A minibinder against a FimH-like protein from Leptospira

The target was a FimH-like protein from Leptospira, possibly a single domain of it, and the binder was a helical protein of 66 residues. No experimental measurements entered this study, so all structures and effects on binding are computed predictions.

Target sequence: MKIRKLYVCLFCFIWMLTVQIQADAPPTRFEDKLDGTVLDKRTGLIWQICAAGLGSHNGSGRSTCGMSSGNLSGNADQYHWGDALRYCNGSLAKKPPVLPAGKTWRLPNINELKSIVDRSQLNPAMDTSVLIAGGDYYWTSTTTNTNFANAWTVNFLYGSAYVTSTKDWGYYVRCVAGP

Starting binder: LLEKYSDVDAVLAMPPAEFLAAFRAVMEEFDRRRYAGELSPEQIQRHIKALARYASHQDKIEAAEQ

The predicted pose of the binder on its target:
């Protein structure tokens, strides 16, 4: 009996093992908490699924966040920087989803918001299976000491951090909590 | 402005301050034209692809903004 028959059986066995391992879905980075939030298991951060001003996630509406499927531009709210902070702190009429006790929402800093950039995709440069809104500028809480009129943003059309010229412009907001 | 900086590899080779100036110029022209409705979907896609190549050099962008 030729050694090649043994190797073919071994390859089939290895292939079936690898398929079986892959058929058990690998641990995903993001865990949907089924409450309008997602846990990023890589960072321990909790994110709003729907950008501020979009509808609540509720199972069948999750992928749209109240957006039309034929119109992906969305009507997420734009905030000047001060109100972006207030929105995430729960100080405005519209509020982010309720969190478990002991956790509070905040406007992400630049490093936190950069952590959800995914340049393997464009427009938007994020994992849209778990994070919903169009690409464009999103606020961070990070300012500069040299010009307090400016704050960092992340553009999710192409995944770039950028210092805006003024905090008075309206940009999108996605709140973060934890770890 | 995209025509002026059409050689993306040449732009990527610039020192950080010059790179940021080029990136900002392309980005601001793209935003102005996009918000004004002056760009076709195909033109928007071309701008996003070019800007994504610049964005892959985030350390240069952030160093120049510091």
């Amino acid at each position: 009996m030729k050694i090649r028959k043994l190797y073919v059986c071994l390859f089939c066995f290895i292939w079936m093992l690898t398929v079986q391992i892959q058929a058990d879905a690998p641990p995903t980075r993001f865990e949907d908490k089924l409450d309008g939030t997602v846990l990023d298991k890589r960072t321990g951060l909790i994110w709003q699924i729907c950008a501020a001003g979009l509808g609540s996630h509720n199972g069948s509406g999750r992928s749209t966040c109240g957006m039309s499927s034929g119109n992906l531009s969305g009507n997420a709210d734009q905030y000047h920087w001060g109100d972006a902070l207030r929105y995430c702190n729960g100080s405005l009429a519209k509020k982010p989803p309720v969190l478990p006790a002991g956790k509070t929402w905040r406007l992400p800093n630049i490093n936190e918001l950069k952590s959800i950039v995914d340049r393997s995709q464009l427009n938007p440069a994020m994992d849209t299976s778990v994070l919903i809104a169009g690409g464009d500028y999103y606020w961070t809480s990070t300012t500069t000491n040299t010009n307090f009129a400016n704050a960092w943003t992340v553009n999710f059309l192409y995944g770039s951090a950028y210092v805006t010229s003024t905090k008075d412009w309206g940009y999108y907001v996605r709140c973060v909590a934890g770890p | 402005l995209l025509e002026k900086y059409s050689d993306v590899d040449a732009v990527l080779a610039m020192p950080p301050a010059e790179f940021l100036a080029a990136f900002r110029a392309v980005m601001e022209e793209f935003d102005r034209r996009r918000y004004a409705g002056e760009l076709s979907p195909e033109q928007i896609q071309r701008h996003i692809k070019a800007l994504a190549r610049y964005a892959s050099h985030q350390d240069k962008i952030e160093a120049a903004e510091q």

The starting design laid its second and third helices against target strands and loops. From helix 2, Phe23 and Phe30 rested on the target's Tyr158 and Leu157, while Arg24, Met27 and Glu28 gathered around its Tyr162. Binder Asp31 hydrogen-bonded to target Tyr137, and binder Arg34 and Tyr35 engaged target Asp136. Helix 3 ran from Ile48, beside the target's Leu122, to Glu62 and Glu65, beside its Trp152.

Each step was made on the best design so far, called the parent. Residues numbered up to 66 belong to the binder, and all higher numbers to the target.

Step 1. L51K and E62Y replaced a leucine that lay against target Tyr158 and a glutamate that formed a salt bridge with Lys114 and touched Trp152. The models suggested that the pair would render the binder far less potent than the parent, and it was dropped. No reliable pose emerged. Putting a charge against an aromatic ring and removing an ion pair were both plausible costs.

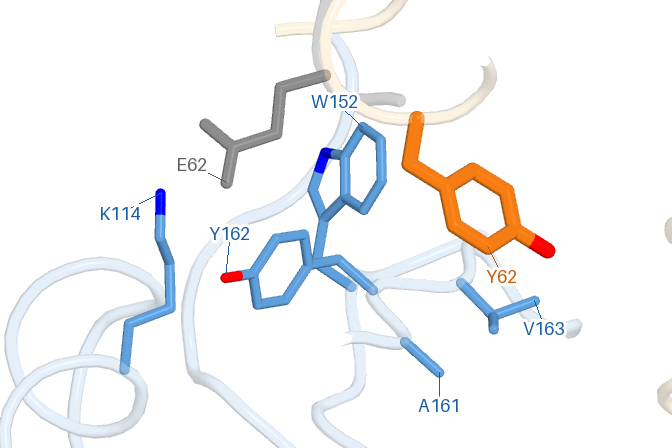
E62Y near target Lys114, Trp152 and Tyr162, with the old side chain gray, the new one orange and target residues blue. Throughout, dashed lines are the polar contacts of just the one model drawn; some don't hold up in repeat predictions, and the text doesn't count them.

Step 2. I48N and E62K altered the isoleucine nestled against target Leu122, Asn123 and Leu157, and again the partner of Lys114. Should both be adopted, the prediction ran, the target would be held much more weakly, so the parent stayed. The variant could not be placed with confidence. Asparagine probably suited the two leucines poorly, and Lys62 would have faced a like charge.

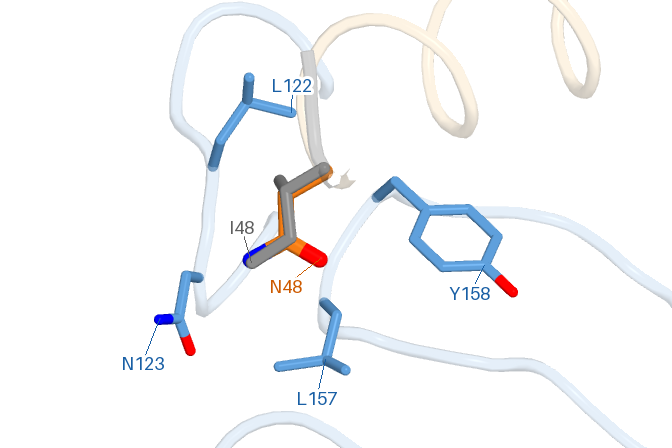
I48N beside target Leu122, Asn123, Leu157 and Tyr158, with the variant laid onto the parent's pose.

Step 3. L1M changed a terminal residue with no lasting target contact, and E65Y a glutamate that leaned on target Trp152 and Val163. Compared with the parent, the pair was predicted to enhance affinity, and both were carried forward. Met1 remained free, Tyr65 met the same two partners, and binder Phe30 lost its packing on Leu157. A ring might have covered Trp152 and Val163 more fully, but the contacts gave no clear explanation.

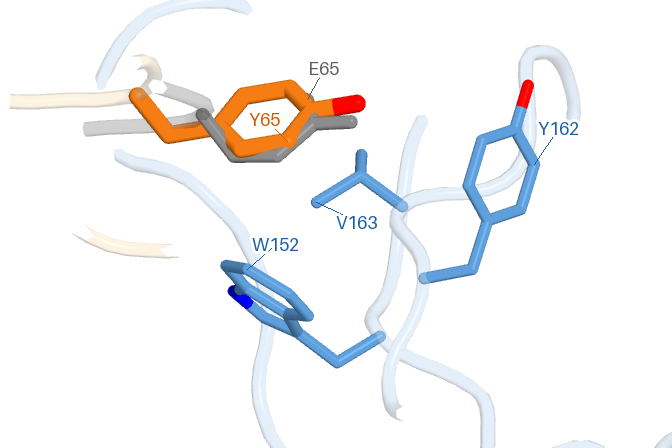
E65Y beside target Trp152, Tyr162 and Val163.

Step 4. M27I replaced the methionine lying on target Tyr162, and I48Y the isoleucine that now touched Tyr158 as well as Leu122, Asn123 and Leu157. The variant was modelled as binding much worse and was set aside. Its position on the target was uncertain. Branched isoleucine may have lacked methionine's flexible reach, or tyrosine may have been too bulky at 48.

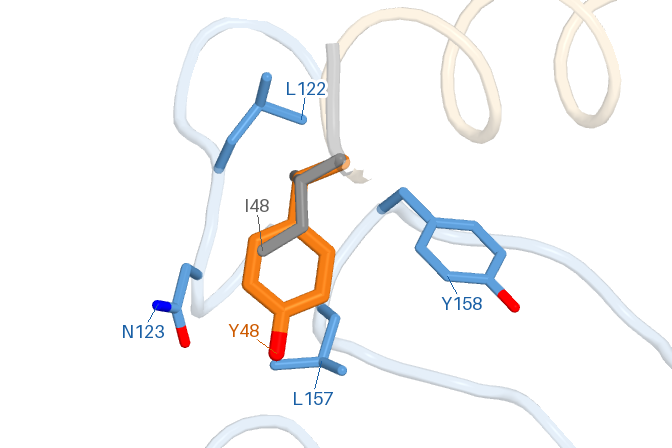
I48Y among target Leu122, Asn123, Leu157 and Tyr158, with the variant superposed on the parent's pose.

Step 5. F30L shortened a residue that only grazed target Leu157 and Tyr158, while Y65I removed the ring resting on Trp152 and Val163. As a result, computed affinity decreased sharply, and neither was kept. No dependable pose was found. Phe30 may have helped hold the binder's helices together, since its slight target contacts hardly explained so large a loss.

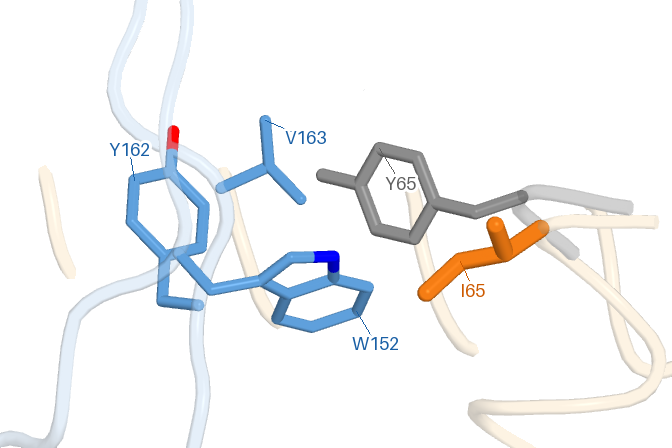
Y65I near target Trp152, Tyr162 and Val163, with the variant shown in the parent's pose.

Step 6. D31Y replaced the aspartate that touched and hydrogen-bonded to target Tyr137. A55D replaced an alanine that sat against Ser160 and bonded to Arg119 through its backbone. Once both were in the sequence, expected affinity was far lower, and the parent stood. The models settled on no convincing arrangement. Tyrosine probably could not reproduce the short carboxylate's hydrogen bond, and aspartate may have been hard to bury at 55.

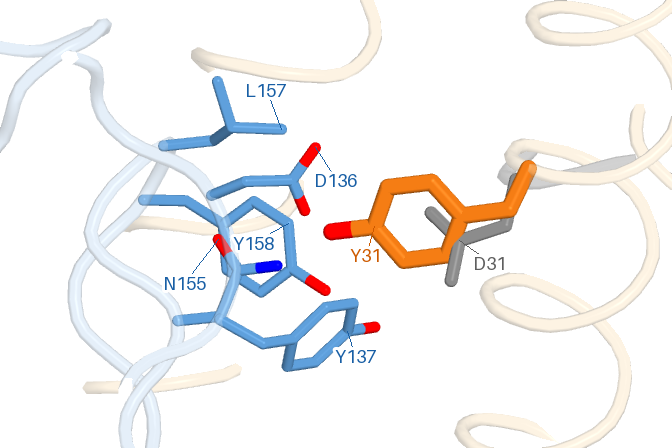
D31Y near target Asp136, Tyr137 and Leu157, with the variant laid onto the parent's pose.

Step 7. I48K, A50L and Y65E changed the isoleucine on the target's Leu122 and Leu157 patch, an alanine outside the interface, and the tyrosine on Trp152 and Val163. The calculations indicated a far less potent binder, which was discarded. It had no trustworthy pose. Glu65 had been compatible with the starting complex, so a charge in the largely nonpolar site at 48 was the likelier cause, although Leu50 could have contributed.

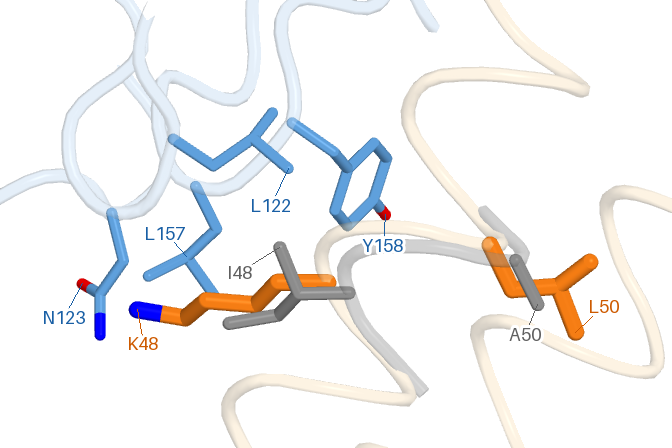
I48K and A50L with target Leu122, Asn123, Leu157 and Tyr158, the variant superposed on the parent's pose.

Step 8. V26S replaced a valine with no consistent target contact, and S56A a serine that brushed target Arg119. With both adopted, the target was predicted to be held more tightly, and this variant became the parent. Ser26 stayed clear of the target, Ala56 still only brushed Arg119, and binder Phe30 regained its packing on Leu157. The benefit was perhaps indirect, through alanine's preference for helices or a small adjustment of helix 2.

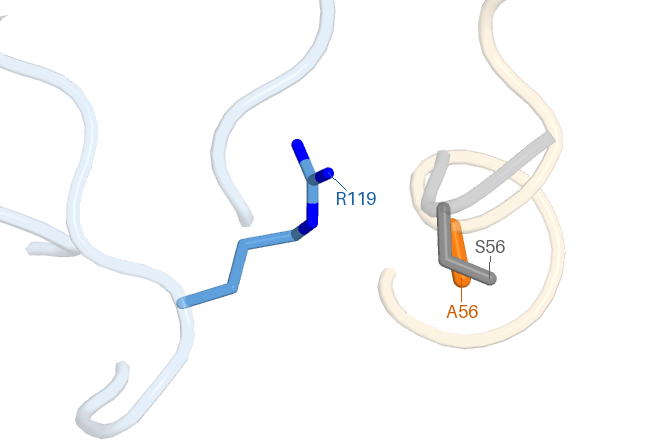
S56A beside target Arg119.

Step 9. Q43E altered a glutamine away from the interface, and A52S an alanine set against target Leu122. Compared with the parent, the pair was predicted to reduce affinity greatly and was not retained. No pose could be assigned reliably. The earlier contacts did not explain so large an effect from such modest changes, and neither could be blamed individually.

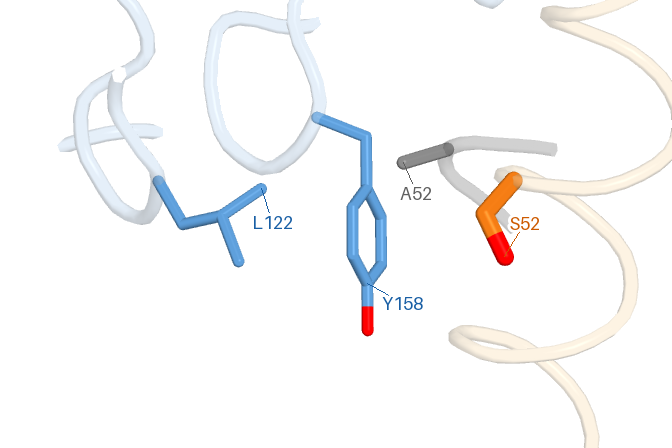
A52S near target Leu122 and Tyr158.

Step 10. R34K and Y35I changed the residues that engaged target Asp136 by a salt bridge and a hydrogen bond, respectively, and L51F enlarged the leucine on Tyr158. The variant was computed to bind much worse and was dropped. Lys34 kept the salt bridge and Phe51 still met Tyr158, but Ile35 made no stable contact and binder Phe30 slipped off Leu157. The lost hydrogen bond or crowding by the new ring may have been responsible.

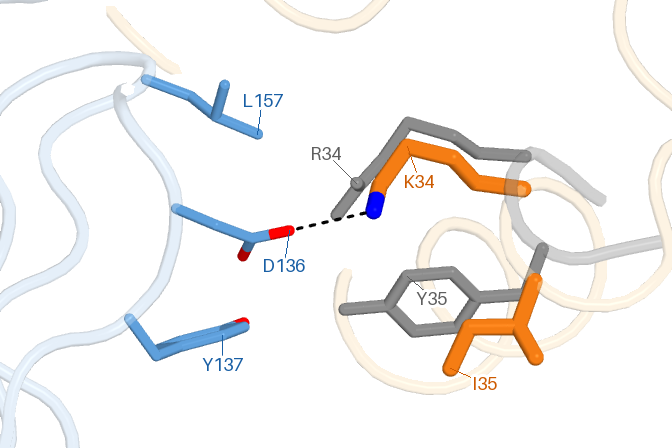
R34K and Y35I near target Asp136, Tyr137 and Leu157.

Step 11. D31I and E62W removed two carboxylates, one hydrogen-bonded to target Tyr137 and the other paired with Lys114 beside Trp152. Predicted affinity fell steeply as a result, leaving the parent in place. The binder found no well-defined seat. Neither hydrophobic side chain could take over those polar roles, and extra nonpolar surface apparently did not compensate.

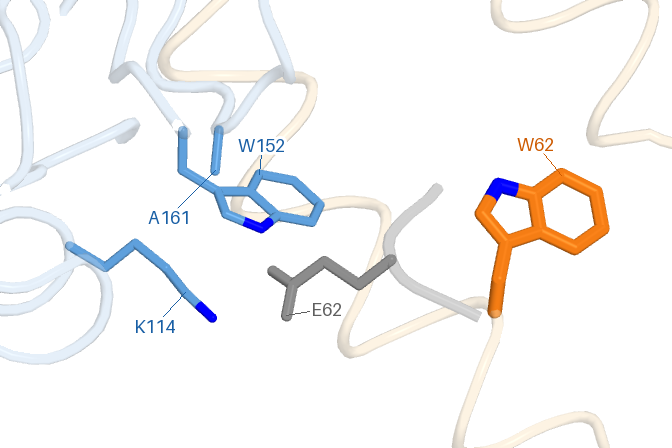
E62W near target Lys114, Trp152 and Ala161, with the variant shown in the parent's pose.

Step 12. R24K, I48F and E62Q replaced the arginine hydrogen-bonded to target Tyr162, the isoleucine against Leu122, Asn123 and Leu157, and the glutamate paired with Lys114. With all three in the sequence, modelled affinity was much lower, and none was kept. The pose was unresolved. Although conservative in appearance, the replacements gave up a guanidinium group, a compact aliphatic shape and a negative charge, any of which might have mattered.

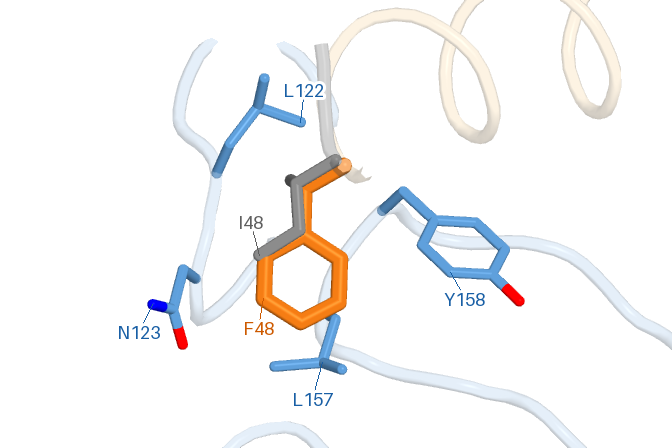
I48F among target Leu122, Asn123, Leu157 and Tyr158, with the variant laid onto the parent's pose.

Step 13. A56Q lengthened the alanine at the fringe of target Arg119, and Y65R replaced the tyrosine on Trp152 and Val163. The pair was expected to leave the binder far less potent and was set aside. Neither new residue held a target contact, and the pose shifted, separating binder Arg24 and Met27 from Tyr162, and Tyr35 from Asp136. Changes on helix 3 thus seemed able to unseat helix 2.

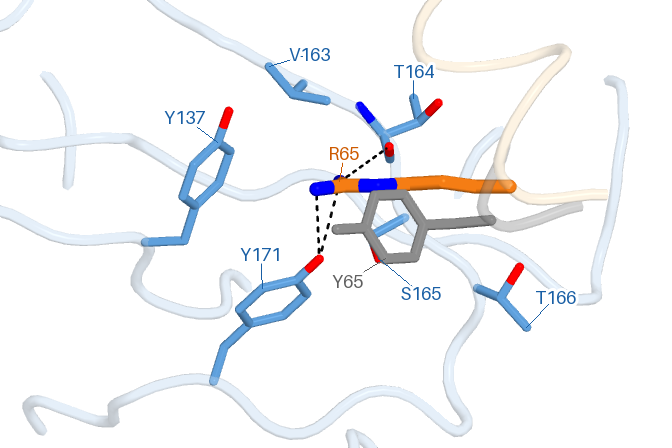
Y65R with target Tyr137, Val163, Thr164, Ser165, Thr166 and Tyr171, the parent laid onto the variant's pose.

Step 14. A55R and A56S changed adjacent alanines, the first tucked against target Tyr158 and Ser160, the second just reaching Arg119. If they were adopted, the models held, the grip on the target would be much weaker, so the parent remained. No credible pose was obtained. Ser56 had been accommodated in earlier designs, which pointed toward Arg55, probably too large for so close an approach and possibly repelled by Arg119.

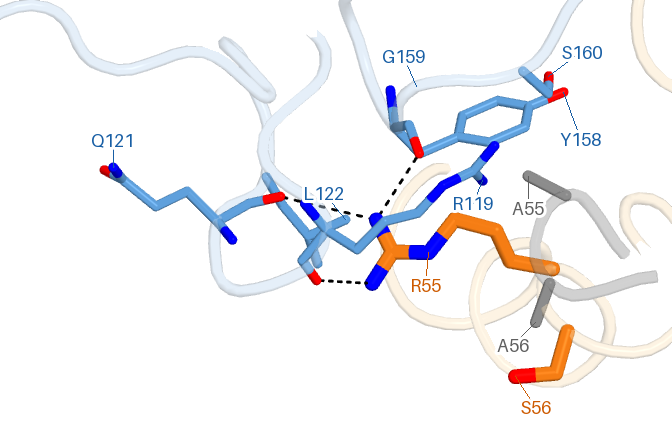
A55R and A56S near target Arg119, Leu122, Tyr158 and Ser160.

Step 15. F23N, A52S and Y65E replaced the phenylalanine on target Tyr158 and Tyr162, the alanine on Leu122, and the tyrosine on Trp152 and Val163. Relative to the parent, the three were predicted to enhance affinity, and all were carried forward. Asn23 only skimmed Ser160 and Glu65 had no lasting contact, but Ser52 touched both Leu122 and Tyr158. Binder Met27 gained Tyr158, and Glu28 packed against and hydrogen-bonded to Tyr162. Meanwhile Phe30 lost Leu157, Ala55 lost Tyr158, and Gln58 lost a hydrogen bond to Ser160. Removing the ring at 23 may have let helix 2 settle differently around the two target tyrosines. A52S and Y65E had also appeared in steps 9 and 7, so their effects seemed to depend on the accompanying replacements.

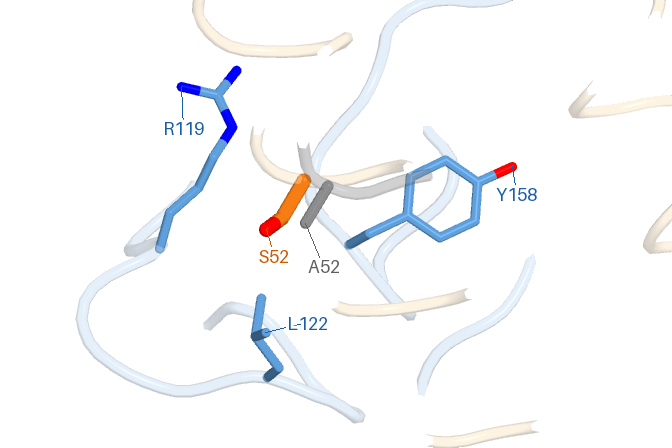
A52S beside target Arg119, Leu122 and Tyr158.

Step 16. M27E, F30G and I48F changed three residues that all touched target Tyr158, with Met27 also covering Tyr162, and Ile48 meeting Leu122, Asn123 and Leu157. The variant was predicted to bind far worse and was discarded. It adopted a different pose, in which Glu27 grazed Asn109 and Ser141, Gly30 had no steady partner, and Phe48 lay on Arg106 with a backbone hydrogen bond to Asn89. The nonpolar surface that fitted the original site had probably been dismantled.

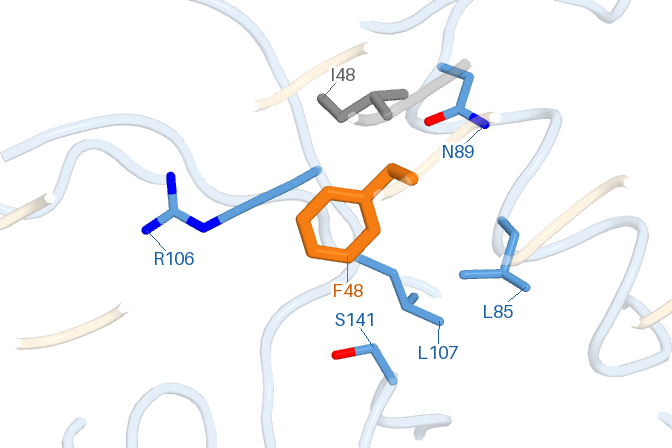
I48F with target Leu85, Asn89, Arg106, Leu107 and Ser141, the parent laid onto the variant's pose.

The best design overall was that of step 15, which had a confidently modelled interface and was predicted to bind far better than the start. It carried L1M, F23N, V26S, A52S and S56A, with position 65 restored to glutamate.

Final binder: MLEKYSDVDAVLAMPPAEFLAANRASMEEFDRRRYAGELSPEQIQRHIKALSRYAAHQDKIEAAEQ

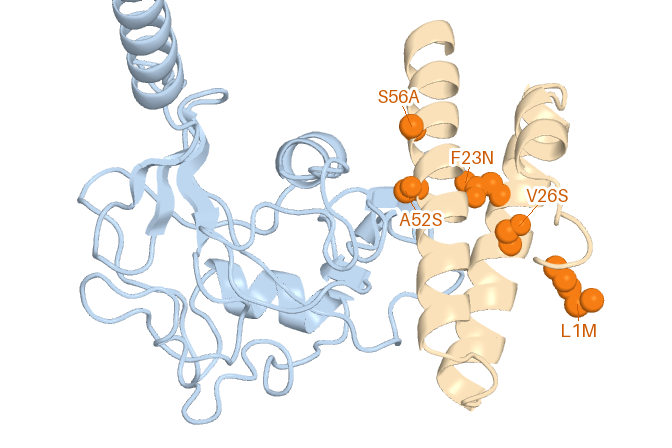
The final complex, with the target pale blue, the binder pale orange and side chains differing from the start as orange spheres.

Because replacements always came in groups, the preferences at single positions remained inferences. The predictions favored a nonpolar center around target Tyr158, supplied by binder Met27, Phe30, Ile48 and Leu51. Ile48 also covered Leu122, Asn123 and Leu157, and every variant with a polar, charged or aromatic residue there fared much worse. Small side chains suited the close approach of helix 3, with alanine or serine at 52 against Leu122 and alanine at 55 against Ser160.

Around this center, the predictions favored matched polar partners: binder Arg24 and Glu28 for target Tyr162, Asp31 for Tyr137, and Arg34 for Asp136. Binder Arg24 and Gln58 also bonded to the target backbone at Val163 and Ala161, respectively. The target's basic patch called for acids, with Asp59 bridging Lys114 and Arg119, and Glu62 pairing with Lys114. Aromatic rings at 23 and 65 were dispensable. The models argued against bulk or charge at 48 and 55, against stripping the nonpolar side chains from 27 and 30, and against giving up the carboxylates at 31 and 62.